User: The target is a CHRD domain-containing protein from Streptomyces.

Target sequence: MRVSTAAATAALGAAALLASTAGTATAAPAAPADPVGGHGTHLVLLDGAQEVPGPGDPDGTGRFLYRISHGKLCYKLSVENVAPPTAAHIHIGQSGEAGPVIVTLNTPPENGSSSGCIRAQRTQTEANASTVLTYWELQGIKQNPFFFYTNVHNAQFPAGAVRGQL

Starting nanobody: QVQLVESGGGLVQAGGSLRLSCAASGFTVSRYIMTWYRQAPGKEREWVAAIFPGGIFTHYADSVKGRFTISRDNAKNTVYLQMNSLKPEDTAVYYCNVKHEEGGGPLRAYWGQGTQVTVSA

Predicted starting complex, target first:
């Protein structure tokens, strides 16, 4: 009993040990080092239920596609079933919070889209503060997108008709 | 009505430390991205550090990373820049900055008047 189970577990350990020891430890972790960086376009879905204070437009929807590369944020913003938009922005704020504007977007037409690119700059002037991002605002969006949201305003919903987290 | 007042600058030997303060009024610092910039004589103003709402995220220029720490005290409505291991190249006027849409108007950048930091060799 004792010797056979000890020998069997040693032999089982040897069998398992021989199978497991040399081959497994080295090969697998090596190396496909795929620090995959860079990727394409992000999609944000906007609706009125996400707005704060809200809700916004119960029938309105929107899509915000964006890509960050080479120190720029480029985007396409579209809306459907909203009254004519008067403004569009990126704000800082988590889901369920309202926060300040950090940059103005090109306002989409009713049932249509707008596009643009916003270049990050190291400094801002009083004249351009609303139309450029700072380097650290862009890095904040890149590293922590969920802390930012985009929205579209109109006369019917001046606090925001539709909203989506980045 | 938005105002920023920097203080805490001075003359310090290389390797020393200073703590800068930016007292804010007219808005709540915890709701905004607050930023430090600096400008050395004959140079363009450059970004130094930023702190995001909730303290969840801080950014630093490569030249100060590991030496400078941005923080805030919400009860005092004040942002700080702790500067350690100071070098002569840190000599500059330091400015606090915020982007704000005061009174529902257009978004603008607001600056304090700055505080001088001089680091002697």
């Amino acid at each position: 009993m004792r010797v056979s189970t000890a020998a069997a577990t040693a032999a089982l350990g040897a069998a398992a040990l021989l199978a497991s020891t040399a081959g497994t430890a080295t090969a697998a972790p090596a190396a496909p080092a795929d620090p995959v960086g860079g990727h394409g376009t992000h999609l944000v879905l906007l609706d009125g239920a996400q707005e704060v204070p809200g809700p916004g437009d119960p029938d309105g929807t929107g899509r915000f596609l964006y890509r960050i590369s080479h120190g720029k944020l480029c985007y396409k913003l579209s809306v459907e079933n909203v009254a004519p938009p008067t403004a569009a922005h990126i704000h800082i704020g988590q889901s369920g919070e309202a926060g300040p504007v950090i940059v103005t977007l090109n306002t989409p037409p009713e049932n249509g889209s707008s596009s643009g690119c916003i270049r990050a700059q190291r400094t801002q002037t009083e004249a351009n503060a609303s139309t450029v991002l700072t380097y650290w605002e862009l890095q904040g969006i890149k590293q922590n997108p969920f802390f930012f949201y985009t929205n579209v305003h109109n006369a019917q919903f001046p606090a925001g008709a539709v909203r989506g987290q980045l | 009505q938005v105002q920023l007042v920097e203080s805490g600058g001075g003359l310090v030997q290389a390797g020393g430390s200073l703590r800068l303060s930016c007292a804010a009024s007219g808005f709540t610092v915890s709701r905004y991205i607050m930023t430090w910039y600096r400008q050395a004589p004959g140079k363009e103003r450059e970004w130094v550090a930023a702190i995001f709402p909730g303290g969840i995220f801080t950014h630093y220029a490569d030249s100060v990373k590991g030496r400078f720490t941005i923080s805030r005290d919400n009860a005092k409505n004040t942002v700080y820049l702790q500067m350690n291991s100071l070098k002569p190249e840190d000599t500059a006027v330091y400015y606090c900055n915020v982007k704000h849409e005061e009174g529902g108007g257009p978004l603008r950048a607001y600056w304090g008047q700055g505080t001088q930091v001089t680091v002697s060799a």

All structures and outcomes here are computed predictions, with no binding measurements behind them.

What happens when the nanobody, numbered sequentially, has isoleucine 33 changed to leucine, threonine 35 to leucine and histidine 59 to threonine?

Expert: Predicted affinity decreases sharply. In the starting design, our baseline, Ile33 rests against the target's Ile92, while His59 and, marginally, Thr35 meet its Trp136. The mutant has no reliable pose, and no single edit can be blamed.

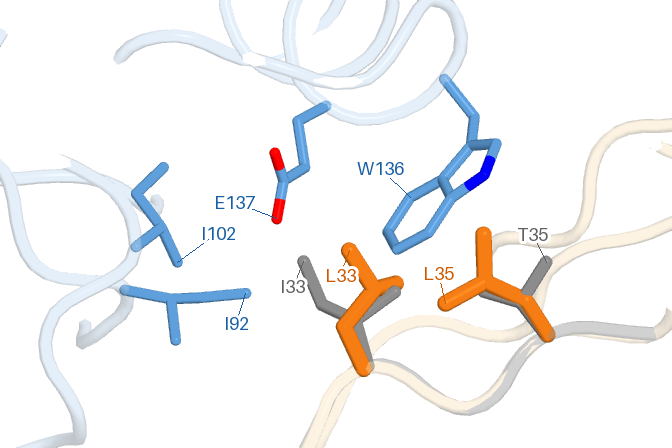
Isoleucine 33 and threonine 35 to leucine, overlaid on the baseline pose, with old side chains gray, new ones orange and target Ile92 and Trp136 blue. Only one of the repeated predictions is pictured each time, with dashes for its possible hydrogen bonds; the description keeps to bonds found in a majority of the models.

User: What about arginine 108 to tyrosine?

Expert: This mutant is predicted to bind much more weakly. Arg108, in CDR3, only grazes the target's Ala129, which hardly explains the loss, and the tyrosine's placement is uncertain.

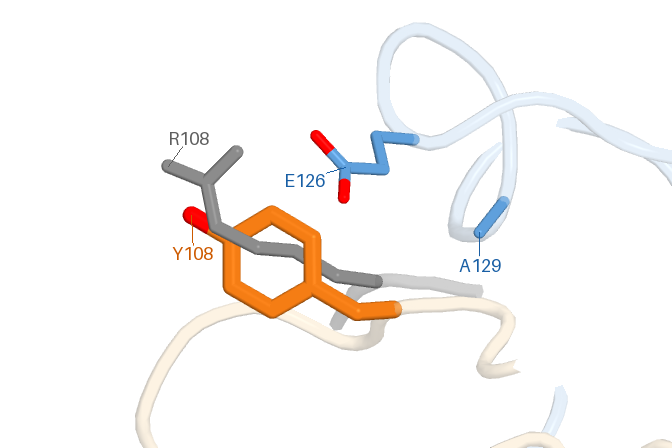
Arginine 108 to tyrosine, near target Glu126 and Ala129.

User: And threonine 35 to isoleucine, phenylalanine 57 to asparagine and histidine 59 to tyrosine?

Expert: Together they are predicted to diminish binding greatly. Thr35 and His59 border the target's Trp136, and Phe57 brushes its Asn144. Disturbing the tryptophan's surroundings may be costly, but no dependable pose emerges to show how.

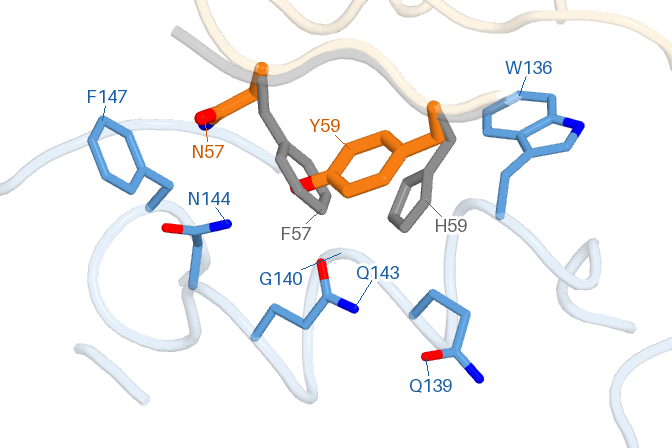
Histidine 59 to tyrosine and phenylalanine 57 to asparagine, overlaid on the baseline pose by target Trp136 and Asn144.

User: How about alanine 50 to isoleucine, histidine 59 to threonine and arginine 108 to aspartate?

Expert: Predicted affinity falls steeply. Ala50 and His59, in CDR2, both touch the target's Trp136, where a branched isoleucine might be crowded. The aspartate also reverses a charge near target Ala129. With the mutant's placement unresolved, either could matter.

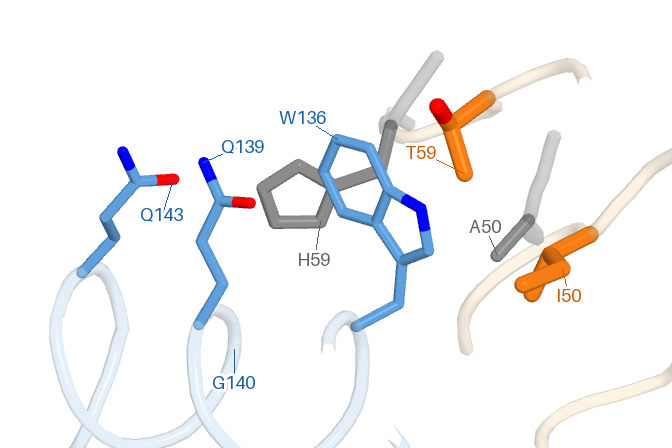
Histidine 59 to threonine and alanine 50 to isoleucine, beside target Trp136.

User: What follows from isoleucine 33 to methionine, alanine 50 to leucine and glutamate 101 to tryptophan?

Expert: The mutant is predicted to bind more weakly. The original residues contact the target's Ile92, Trp136 and Pro100, respectively. Longer or bulkier replacements may fit these surfaces poorly, though their contacts cannot be assigned reliably.

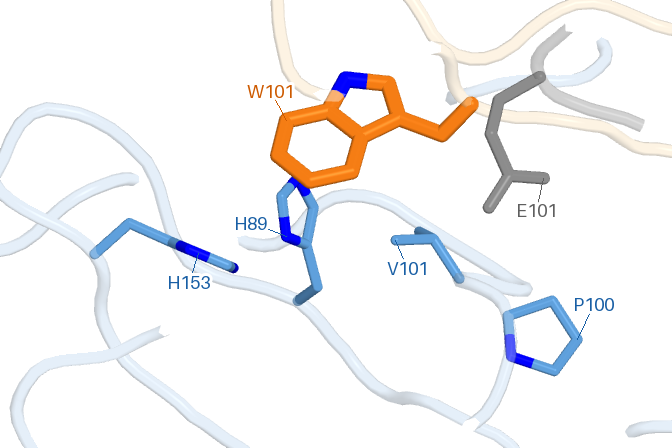
Glutamate 101 to tryptophan, near target Pro100 and Val101.

User: What does isoleucine 56 to glutamine do?

Expert: It is predicted to diminish binding. Ile56 in CDR2 lies against the target's Phe147, whereas glutamine finds no lasting partner. A nonpolar side chain probably suits that aromatic ring better than an amide does.

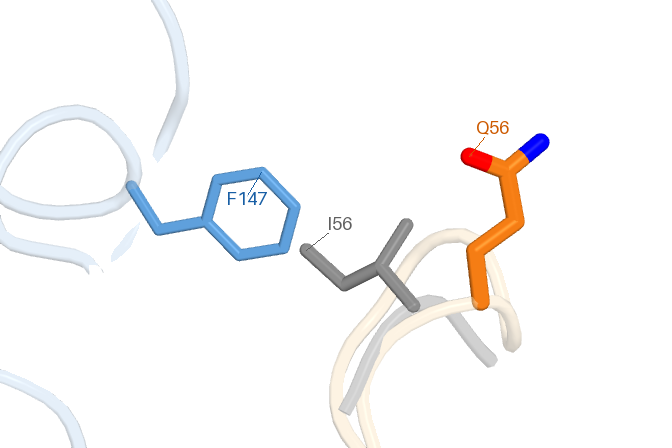
Isoleucine 56 to glutamine, beside target Phe147.

User: And lysine 99 to serine?

Expert: Predicted affinity decreases greatly. Lys99 in CDR3 forms a salt bridge with the target's Glu137 and hydrogen bonds to its backbone at Ile102, Ala129 and Val132. The mutant has no trustworthy pose, but short, neutral serine presumably cannot replace a long side chain whose charged tip serves several acceptors.

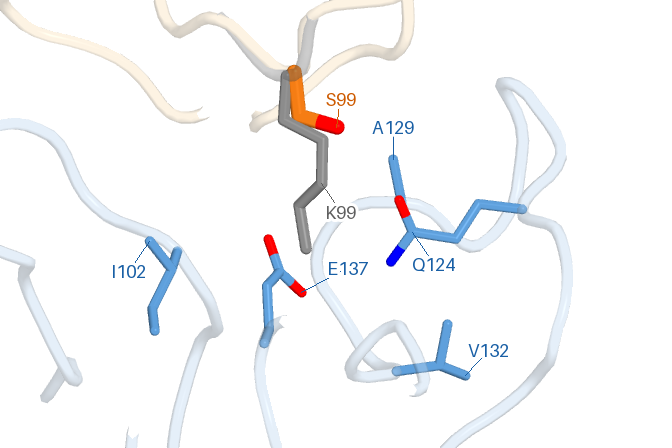
Lysine 99 to serine, overlaid on the baseline pose among target Ile102, Ala129, Val132 and Glu137.

User: What about histidine 100 to isoleucine, glutamate 101 to serine and alanine 109 to serine?

Expert: This CDR3 mutant is predicted to bind far more weakly. In the baseline, His100 has no stable target contact, Glu101 touches target Pro100, and Ala109 skims target Thr125, Glu126 and Ala129. These modest contacts leave the loss unexplained, and the new pose is uncertain.

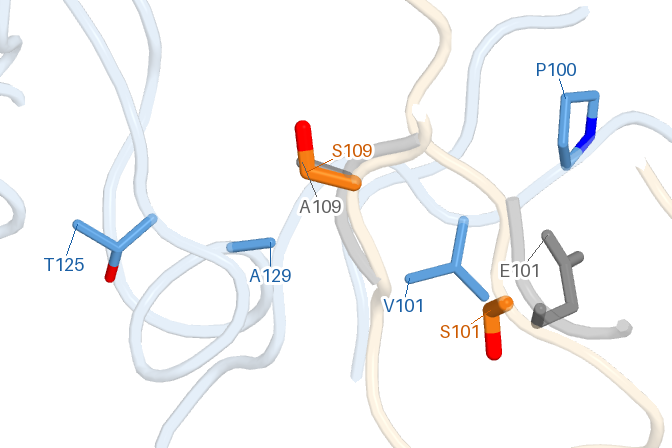
Glutamate 101 and alanine 109 to serine, overlaid on the baseline pose near target Pro100 and Ala129.

User: How does phenylalanine 52 to tryptophan fare?

Expert: It is predicted to diminish binding sharply. Phe52 in CDR2 sits against the target's Ile92, Gly140 and Phe148. Tryptophan's larger ring system may not fit there, although no reliable pose confirms a clash.

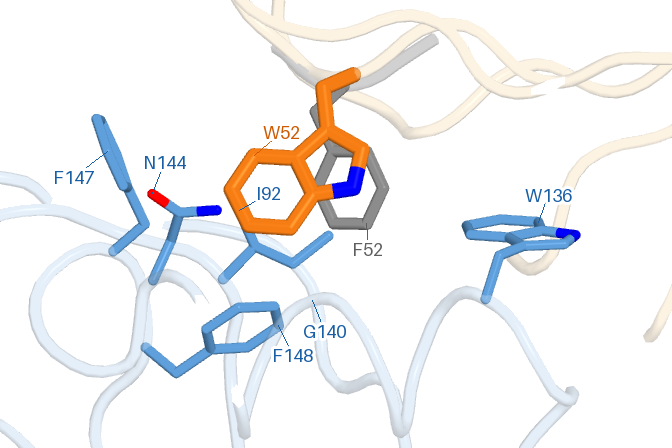
Phenylalanine 52 to tryptophan, among target Ile92, Gly140 and Phe148.

User: And tyrosine 32 to leucine, isoleucine 33 to leucine and proline 53 to tyrosine?

Expert: Predicted affinity drops a long way. Tyr32 contacts the target's Pro100, while Ile33 and Pro53 meet its Ile92. Reshaping these side chains could spoil the nonpolar fit, but the mutant cannot be placed with confidence.

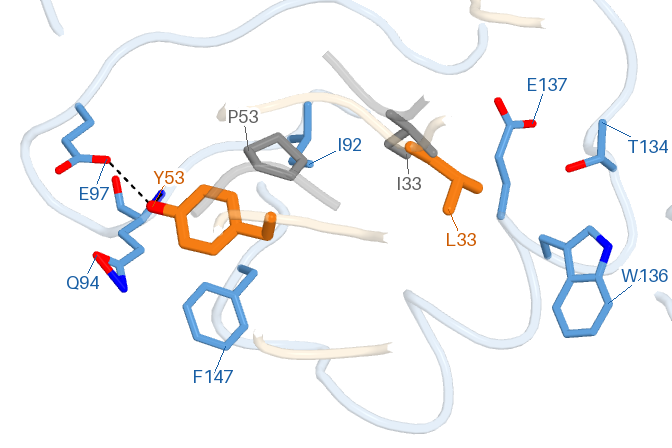
Proline 53 to tyrosine and isoleucine 33 to leucine, near target Ile92 and Trp136.

User: What of threonine 35 to aspartate, lysine 99 to isoleucine and leucine 107 to histidine?

Expert: The mutant is predicted to bind much more weakly, and its pose is unresolved. Isoleucine cannot supply Lys99's polar bonds, which echoes the serine result. However, the other edits add a charge near target Trp136 and polarity where Leu107 meets target Val101, Ile102 and Ser130, so each may contribute.

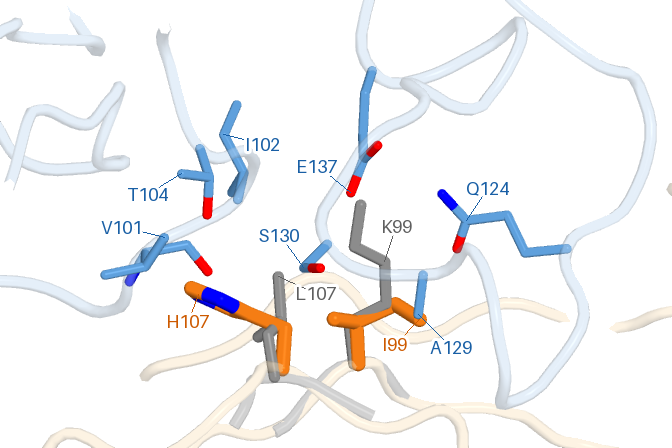
Lysine 99 to isoleucine and leucine 107 to histidine, overlaid on the baseline pose by target Val101, Ile102 and Glu137.

User: What does alanine 50 to proline do?

Expert: Predicted affinity increases greatly, and this mutant replaces the starting design as the baseline. Like alanine, proline touches the target's Trp136. The binder's Phe57 now meets that tryptophan as His59 leaves it, while Tyr37 loses its hydrogen bond to the backbone of target Arg122 and Phe52 loses target Phe148. Proline's compact ring may fit snugly or steady the backbone, but the contacts alone don't explain so large a gain.

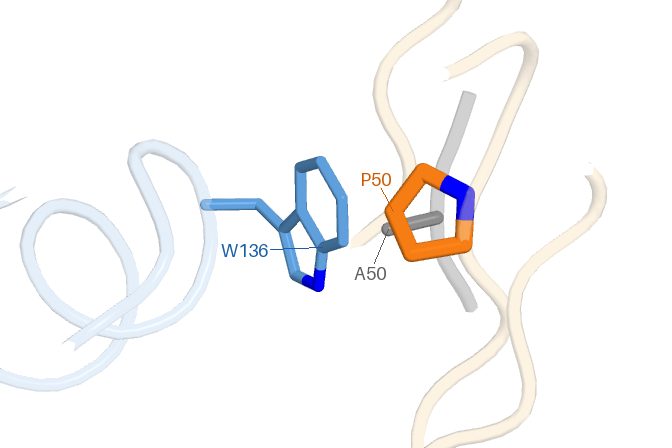
Alanine 50 to proline, beside target Trp136.

User: With Pro50 carried forward, what about isoleucine 33 to histidine?

Expert: It is predicted to diminish binding greatly. In CDR1, histidine gives up isoleucine's contact with the target's Ile92, meets its Ile102 and Trp136, and hydrogen bonds to its Glu137. The new bond apparently cannot make up for the altered nonpolar packing, so Ile33 stays.

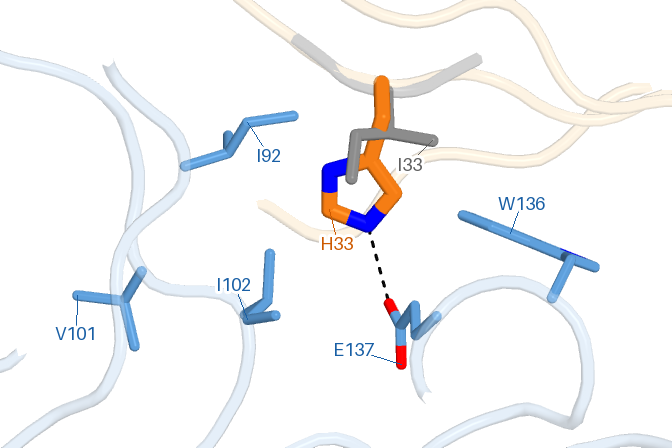
Isoleucine 33 to histidine, with the baseline overlaid on the new pose, near target Ile92, Trp136 and Glu137.

User: And tyrosine 32 to serine, phenylalanine 52 to valine and leucine 107 to valine?

Expert: This mutant is predicted to bind more tightly, and all three edits join the baseline. Ser32 drops the contact with target Pro100, Val52 keeps target Ile92 but loses Trp136, and Val107 keeps target Val101 and Ser130 but loses Ile102. The pose shifts: Ile33 reaches target Pro100, Thr35 hydrogen bonds to target Trp136, and framework Glu44 meets target Arg122. Smaller side chains may let the nanobody settle better, though no edit can be credited alone.

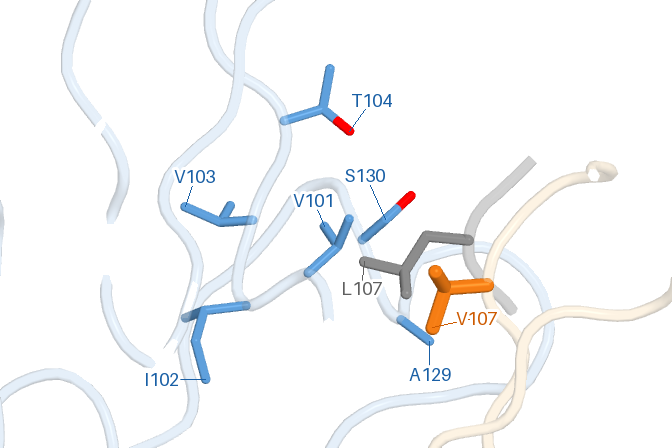
Leucine 107 to valine, near target Val101, Ile102 and Ser130.

User: How about phenylalanine 57 to proline?

Expert: Predicted affinity decreases steeply. In this baseline, Phe57 in CDR2 spans the target's Ile92, Trp136, Asn144, Phe147 and Phe148, of which proline retains only Phe147. The binder's His59 also loses its packing and hydrogen bond with target Trp136. This largely hydrophobic patch seems to need a broad ring to cover it.

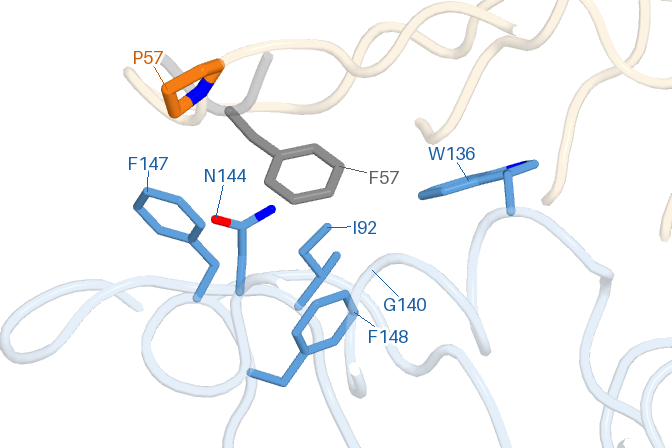
Phenylalanine 57 to proline, among target Ile92, Trp136, Phe147 and Phe148.

User: What follows from proline 53 to aspartate, arginine 108 to histidine and alanine 109 to histidine?

Expert: The mutant is predicted to bind far more weakly. His108 and His109 turn glancing contacts into hydrogen bonds with the target's Glu126 and Gln124, respectively. However, Asp53 loses proline's contact with target Pro100, and Lys99 no longer packs against target Gln124. The new bonds, which compete with water, may be worth less than the lost packing.

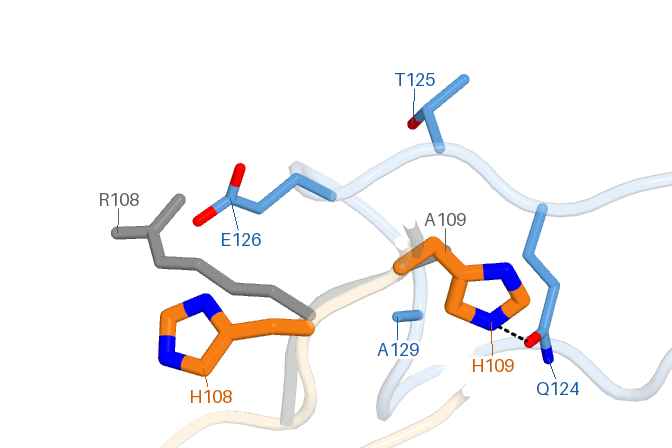
Alanine 109 and arginine 108 to histidine, beside target Gln124 and Glu126.

User: What does isoleucine 33 to methionine do by itself?

Expert: It is predicted to diminish binding sharply. Methionine keeps the target's Pro100 and Trp136 but trades its Ile92 for Ile102. Histidine here also loses target Ile92, suggesting that isoleucine's branched shape matters as well as its hydrophobicity.

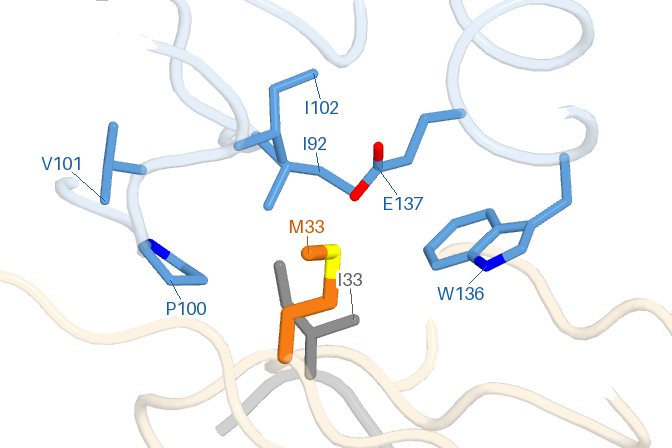
Isoleucine 33 to methionine, among target Ile92, Pro100, Ile102 and Trp136.

User: Which design is best overall?

Expert: It combines alanine 50 to proline, tyrosine 32 to serine, phenylalanine 52 to valine and leucine 107 to valine. It is predicted to bind much more tightly than the start, with a confidently modelled interface.

Final nanobody: QVQLVESGGGLVQAGGSLRLSCAASGFTVSRSIMTWYRQAPGKEREWVAPIVPGGIFTHYADSVKGRFTISRDNAKNTVYLQMNSLKPEDTAVYYCNVKHEEGGGPVRAYWGQGTQVTVSA

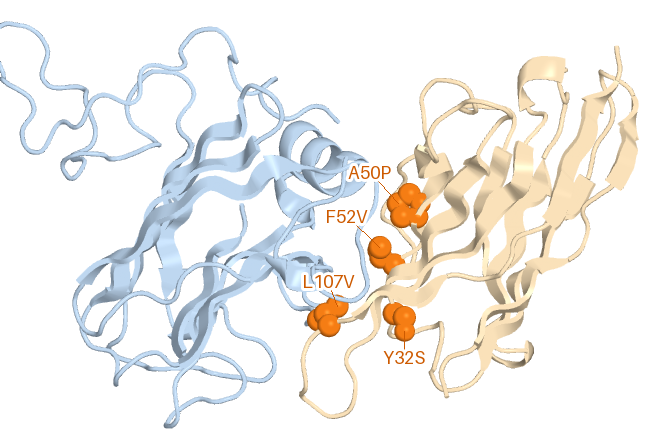
The final complex, with the target pale blue, the nanobody pale orange and side chains that differ from the start as orange spheres.

User: What does this target want from a binder?

Expert: The predictions favor close nonpolar packing around the target's Ile92, Trp136 and Phe147. On the binder, that means branched Ile33, compact Pro50, hydrophobic Ile56 and aromatic Phe57, with Thr35 and His59 adding hydrogen bonds to target Trp136. They also favor long, positive Lys99, which pairs with the target's Glu137 and bonds to its backbone. The framework contributes too, with Trp47 against target Trp136 and Glu46 forming a salt bridge to target Arg122.

Smaller residues at binder positions 32, 52 and 107 are favored as a set. The predictions argue against enlarging position 52, making 56 polar, removing the aromatic ring at 57, replacing Ile33 or Lys99, and giving up established packing for new hydrogen bonds.